# Side-chain replacements in a minibinder against a Flavobacterium alpha-amylase domain protein

The binder covers a surface where a short beta strand runs beside helices and loops, presenting a mixture of aromatic, aliphatic and polar side chains. This surface belongs to an alpha-amylase domain-containing protein from Flavobacterium sp., and the binder is a 70-residue miniprotein. All structures and binding changes described here are computed, and none is measured.

Target sequence: SVFDFACYYKMNDAFDGNNLALLNDDMMWKRNPYKAVTFVTNHDTDEIYTKNLAYAYILTHEGYPTIFYRDYEEWLDKTKMNNLIWIHNQKATGTTSILYADNDEYVARRNGYNGNPGLVVYINNSTTWQERWVPTNWTNAQIKDFTGNSSWIPTTQGDKWVKIQCPPKGYTIWSINM

Starting binder: QNLSFRKFPKLFIQLMKDAYGNPKWFEALMKLQEEMNEKMEKAKTIEEQTKVLEETIEKMEKVEEEFKSQ

Each mutant is made from the running best, initially the starting binder, and is compared with it. Replacements always refer to binder positions.

## 1. G21K and M40F

Should the binder carry G21K and M40F, its affinity for the target is predicted to rise sharply. In the binder's second helix, M40 only grazes target I85 and N89, whereas F40 rests against N89, plausibly because a ring offers a broader face. Position 21 has no lasting contact in either form. Binder R6 also gains a salt bridge to target E62. Neither replacement can be credited alone, and both enter the running best.

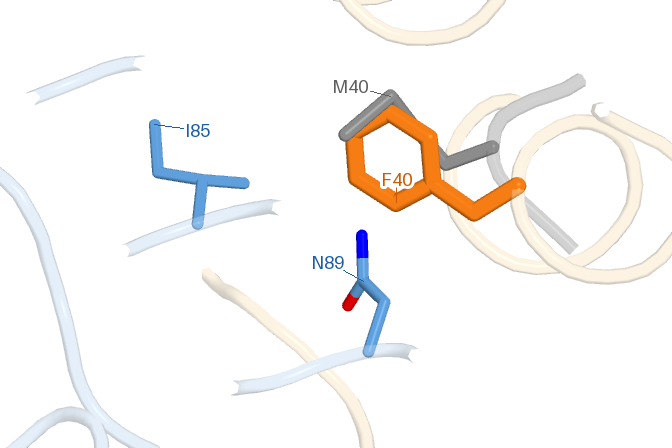
M40F beside target I85 and N89, with the old side chain gray, the new one orange and target residues blue. In every panel, a dashed line is a polar contact in that particular model; the discussion ignores those that don't recur across predictions.

## 2. F5L and A43E

The mutant with F5L and A43E is classed as strongly affinity-reducing in the prediction. Binder loop residue F5 lies against target P33, E62 and Y64, while A43 brushes target W86 and Q90. The mutant cannot be placed confidently, so the lost ring and the added charge both remain possible causes. It is set aside.

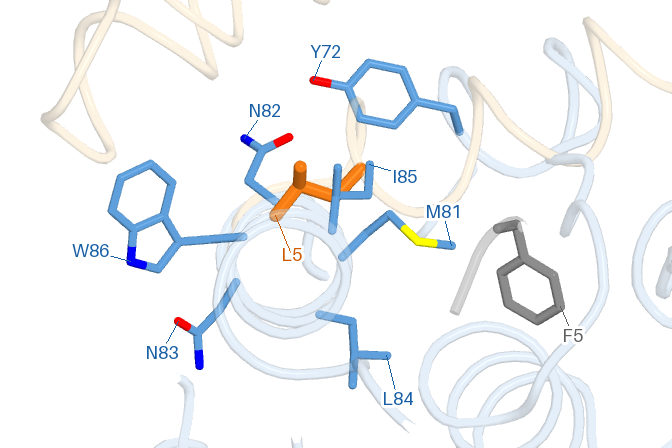
F5L, overlaid on the earlier pose, with target Y72, N82, I85 and W86.

## 3. F40E and T50H

In the variant with F40E and T50H, the modelled interaction is greatly weakened. A carboxylate replaces the ring against target N89, and a bulkier histidine replaces the third-helix threonine against target N82. Either could disturb the fit, but no reliable pose emerges to show how. The running best stands.

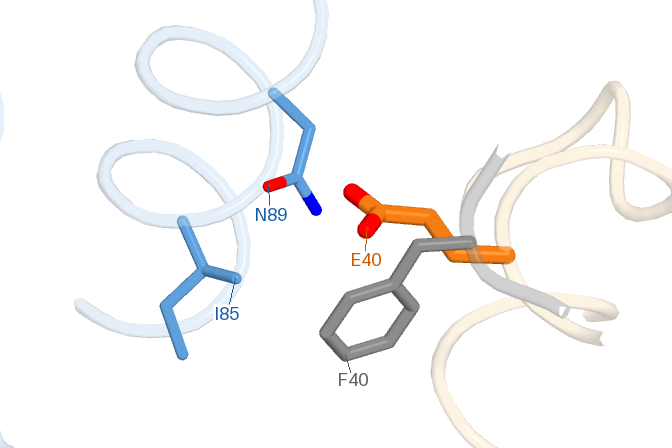
F40E, overlaid on the earlier pose, with target I85 and N89.

## 4. L15T and I46V

For L15T with I46V, predicted binding deteriorates. Loop residue L15 covers target Y69, a contact that the smaller, polar threonine does not hold. In the third helix, V46 keeps target N82 and W86 but no longer reaches N83. Lost packing at either site may account for the decline, and neither replacement is kept.

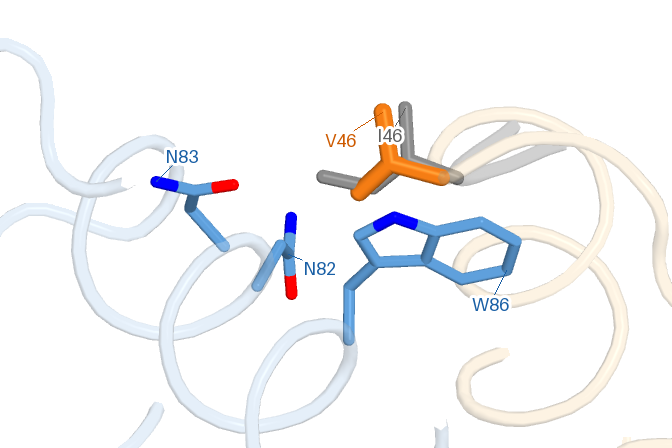
I46V beside target N82, N83 and W86.

## 5. K10R and Q14M

With K10R and Q14M, affinity is expected to hold steady. Like the lysine, R10 lies against target Y64 and hydrogen-bonds through its backbone to target H88. Strand residue M14 preserves the backbone bonds to target I67 and Y69 and adds packing on target F3, T66 and F68. Binder K17 loses its salt bridge to target D44, perhaps offsetting that gain. The running best is unchanged.

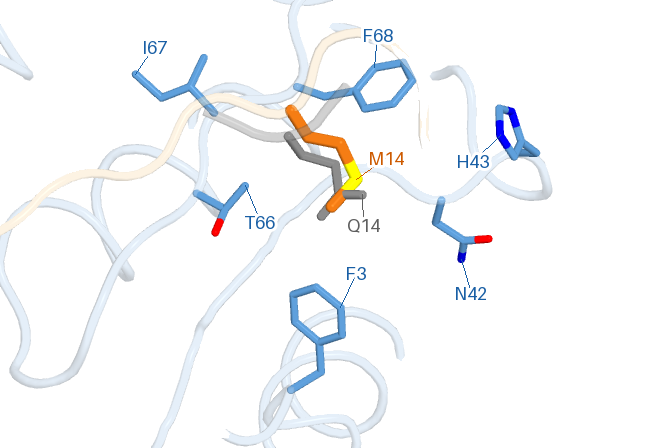
Q14M with target F3, T66, I67 and F68.

## 6. K17H and A43W

The K17H and A43W mutant is classed as affinity-neutral by the computation. In the first helix, H17 gives up the lysine's contact with target H43 and its salt bridge to D44, and W43 finds no stable partner. New backbone bonds to target Y34 and W86 may compensate, or the lysine's contacts may matter little. The pair is not retained.

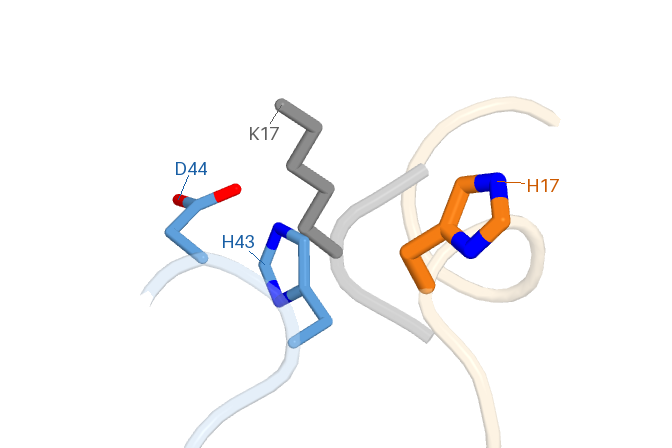
K17H near target H43 and D44.

## 7. A43V and I57V

In the variant with A43V and I57V, the predicted interaction is much weaker. A43 is marginal to the interface, whereas third-helix I57 sits against target Y72. Shortening the isoleucine could loosen that contact, although the mutant's position is too uncertain to confirm this. Both original residues stay.

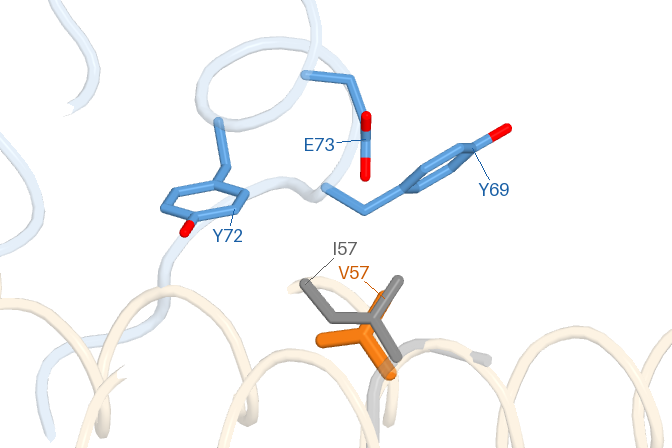
I57V, overlaid on the earlier pose, with target Y69, Y72 and E73.

## 8. F5L and I57H

The result for F5L with I57H is a steep decline in modelled binding, without a dependable pose. The replacements remove the ring against target P33, E62 and Y64 and put a polar imidazole where isoleucine meets target Y72. Both positions have featured in earlier losses, but neither is isolated. The mutant is dropped.

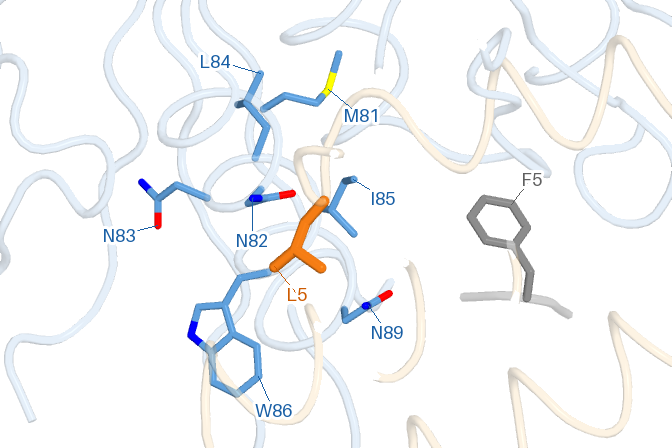
F5L, overlaid on the earlier pose, with target N82, I85, W86 and N89.

## 9. R6L and E54Y

Should the binder carry R6L and E54Y, its computed affinity falls sharply. Loop residue R6 forms a salt bridge with target E62, which leucine cannot make, and lies along target G94 and T95. Tyrosine adds bulk where E54 skims target Y72. With no trustworthy placement of the mutant, either explanation remains tentative, and the running best holds.

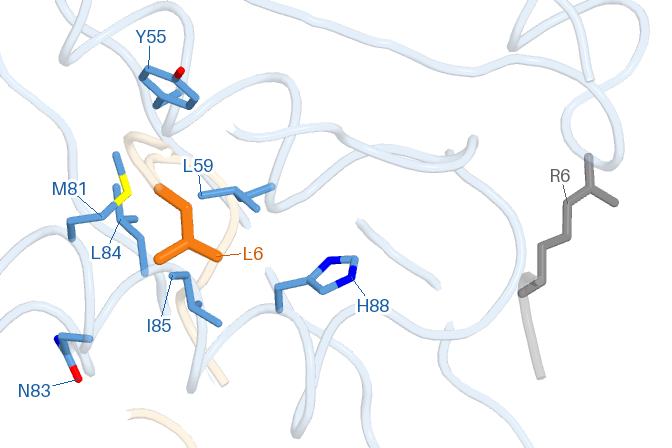
R6L, overlaid on the earlier pose, with target L59, I85 and H88.

## 10. F5H and Y20F

The mutant with F5H and Y20F is predicted to be strongly affinity-reducing and is discarded. Its binding geometry is unresolved. Y20, in the first helix, has no persistent target contact, so suspicion falls on the smaller, more polar ring at position 5. This fits both F5L mutants, although removing the Y20 hydroxyl could affect the binder's fold.

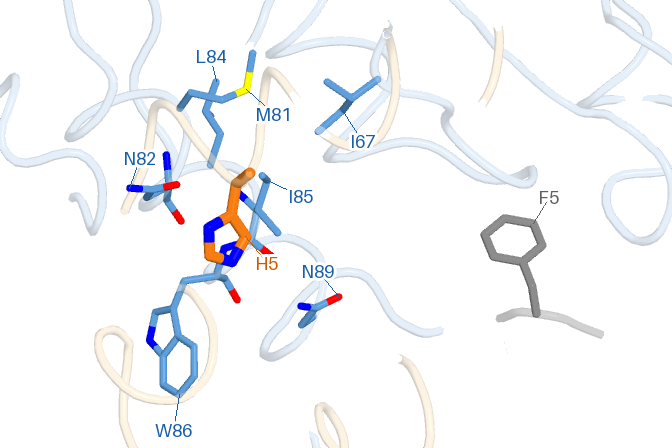
F5H, overlaid on the earlier pose, with target I67, I85, W86 and N89.

## 11. I46T and L53F

In the variant with I46T and L53F, the computed interaction is weakened. T46 keeps target W86 but loses N82 and N83. Third-helix F53 retains the leucine's contact with target Y72 and extends to target I67 and I85. The reduced packing at position 46, also seen with valine, is the likelier cause. Neither replacement is carried forward.

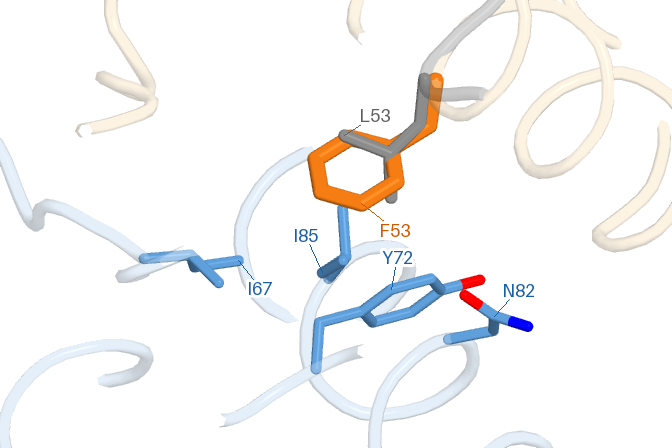
L53F among target I67, Y72, N82 and I85.

## 12. L11I and E61K

For L11I with E61K, predicted binding improves. Loop residue I11 keeps target I67 and I85 and exchanges P65 for H88. In the third helix, E61 scarcely reaches target Y69, whereas K61 lies against it and forms a salt bridge with target E73. Reversing the charge beside an acidic residue is a plausible source of the gain, though I11 may contribute. This mutant becomes the running best.

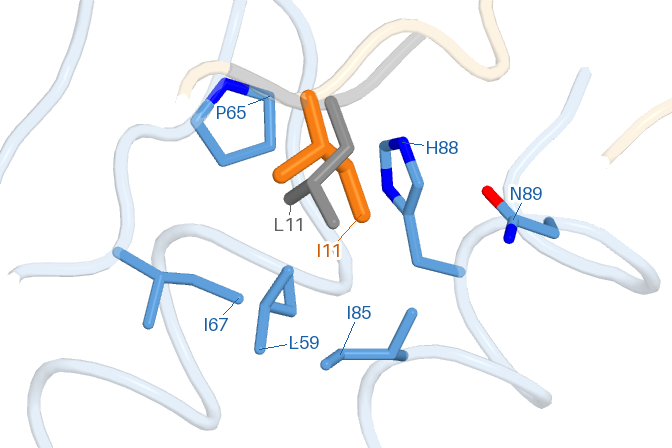
L11I among target P65, I67, I85 and H88.

## 13. L15M and K17P

With L15M and K17P, affinity is expected to rise. M15 maintains the contact with target Y69, while P17 gives up target H43. Nearby, binder I13 gains packing on target Y69 and binder M16 on target F68. Proline may stiffen this segment and flexible methionine may let it settle, but their effects are not separated. Both join the running best.

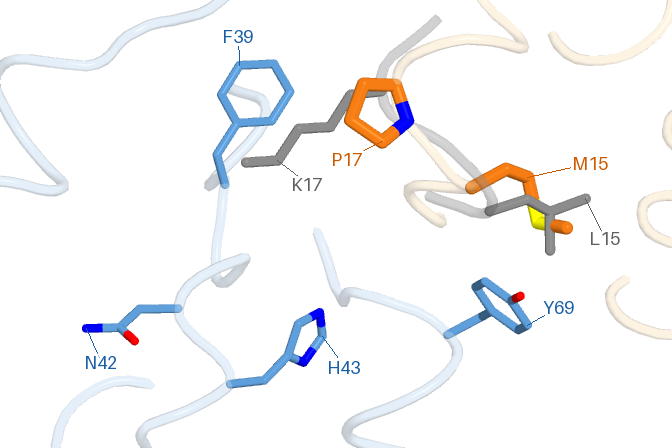
L15M and K17P with target F39, N42, H43 and Y69.

## 14. T45V and L53F

The T45V and L53F mutant is classed as affinity-neutral in the prediction. Loop position 45 only brushes target W86 with either side chain. F53 again adds target I67 and I85, while binder I13 loses target Y69. The larger ring appears tolerated without a net benefit, and the running best remains.

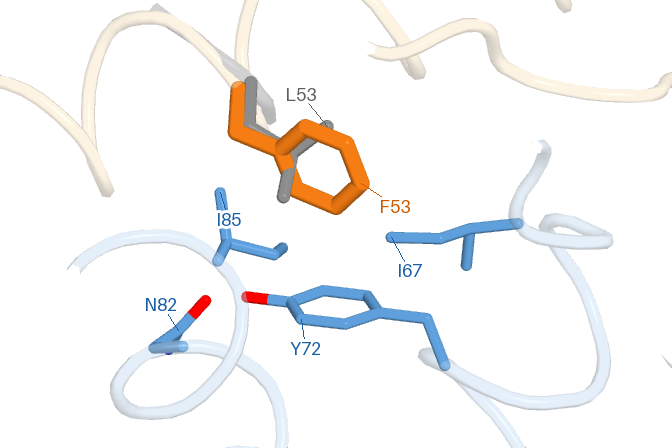
L53F, from the T45V mutant, with target I67, Y72, N82 and I85.

## 15. T45L and L53F

In the variant with T45L and L53F, the modelled interaction is preserved. Leucine comes no nearer to engaging target W86, and F53 repeats its wider packing. This further neutral result suggests that I46T drives the decline in mutant 11, although the background differs. The pair is not adopted.

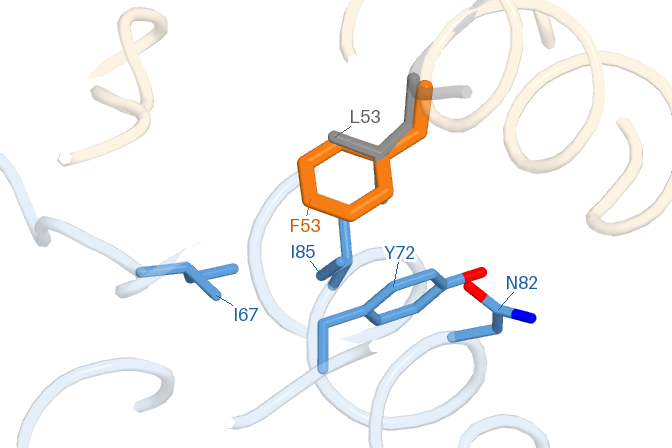
L53F, from the T45L mutant, with target I67, Y72, N82 and I85.

## 16. I13W and Q14V

For I13W with Q14V, predicted binding deteriorates severely. Both lie in the binder's strand. V14 keeps the backbone bonds to target I67 and Y69, but W13 contacts target I67 and Y72 in place of Y69. Binder M16 loses target F68, and binder E54 loses a hydrogen bond to target Y72. The bulky indole may crowd this region, though valine is not excluded as a cause. Neither is kept.

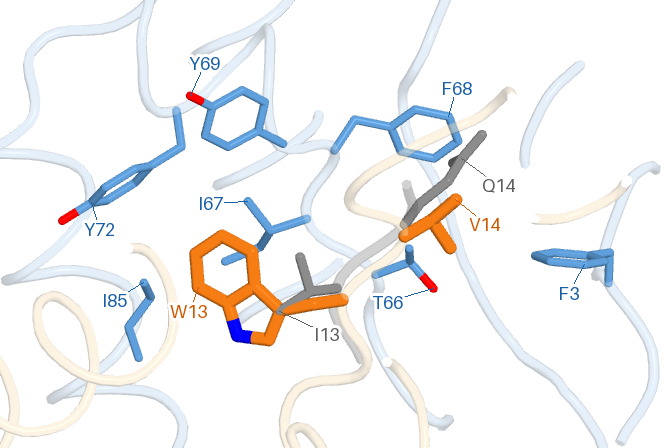
I13W and Q14V with target T66, I67, F68, Y69 and Y72.

## 17. Q14F and I46L

Should the binder carry Q14F and I46L, its affinity is predicted to fall. F14 still touches target F68 but loses the backbone bond to Y69. L46 retains target N82, N83 and W86, yet the pose shifts and binder T50 leaves N82. Either new shape could displace the binder, and the running best is retained.

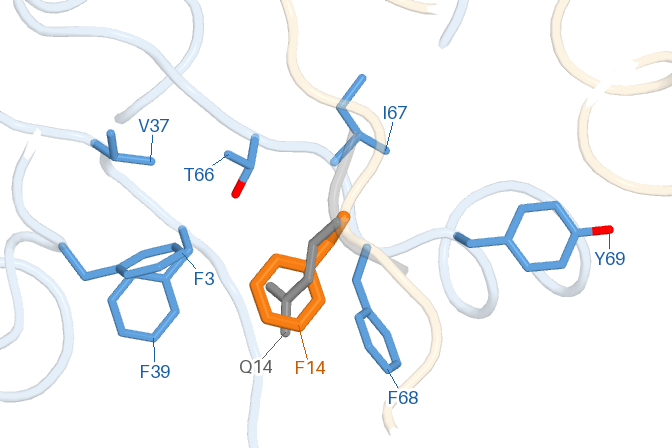
Q14F with target T66, I67, F68 and Y69.

## The best design and the target's preferences

Mutant 13 is the best overall, with a confidently modelled interface and much stronger predicted binding than the start. It carries L11I, L15M, K17P, G21K, M40F and E61K.

Final binder: QNLSFRKFPKIFIQMMPDAYKNPKWFEALMKLQEEMNEKFEKAKTIEEQTKVLEETIEKMKKVEEEFKSQ

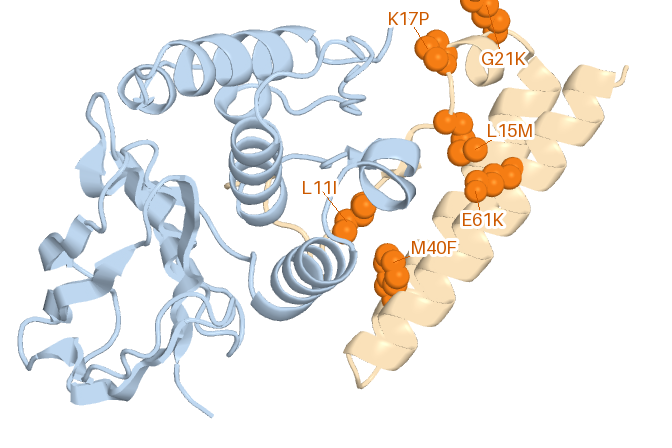
The final complex, with the target pale blue, the binder pale orange and side chains that differ from the start as orange spheres.

The predictions favor a binder strand whose F12 and Q14 pair with the backbone of target P65, I67 and Y69. Hydrophobic side chains flank this pairing: binder I11 meets target L59, I67, I85 and H88, while I13, M15 and M16 cover target F68 and Y69. Position 14 appears to accept the unbranched glutamine or methionine.

Along the third helix, the predictions favor isoleucine at 46 against target N82, N83 and W86, and at 57 against target Y69 and Y72. Binder Q49 supplies hydrogen bonds to target N82, W86 and N89. Leucine or phenylalanine suits position 53, and lysine at 61 complements target E73. Binder F5, R6 and F40 are also worth keeping, although their contacts change between models, and R6 ends near the like-charged target R110.

Because replacements come in pairs, individual cautions remain inferences. The predictions discourage smaller or polar residues at 5, 15, 46 and 57, an acid at 40, tryptophan at 13, and valine or phenylalanine at 14. Added hydrophobic contact at 14 or 53 does not in itself ensure stronger predicted binding.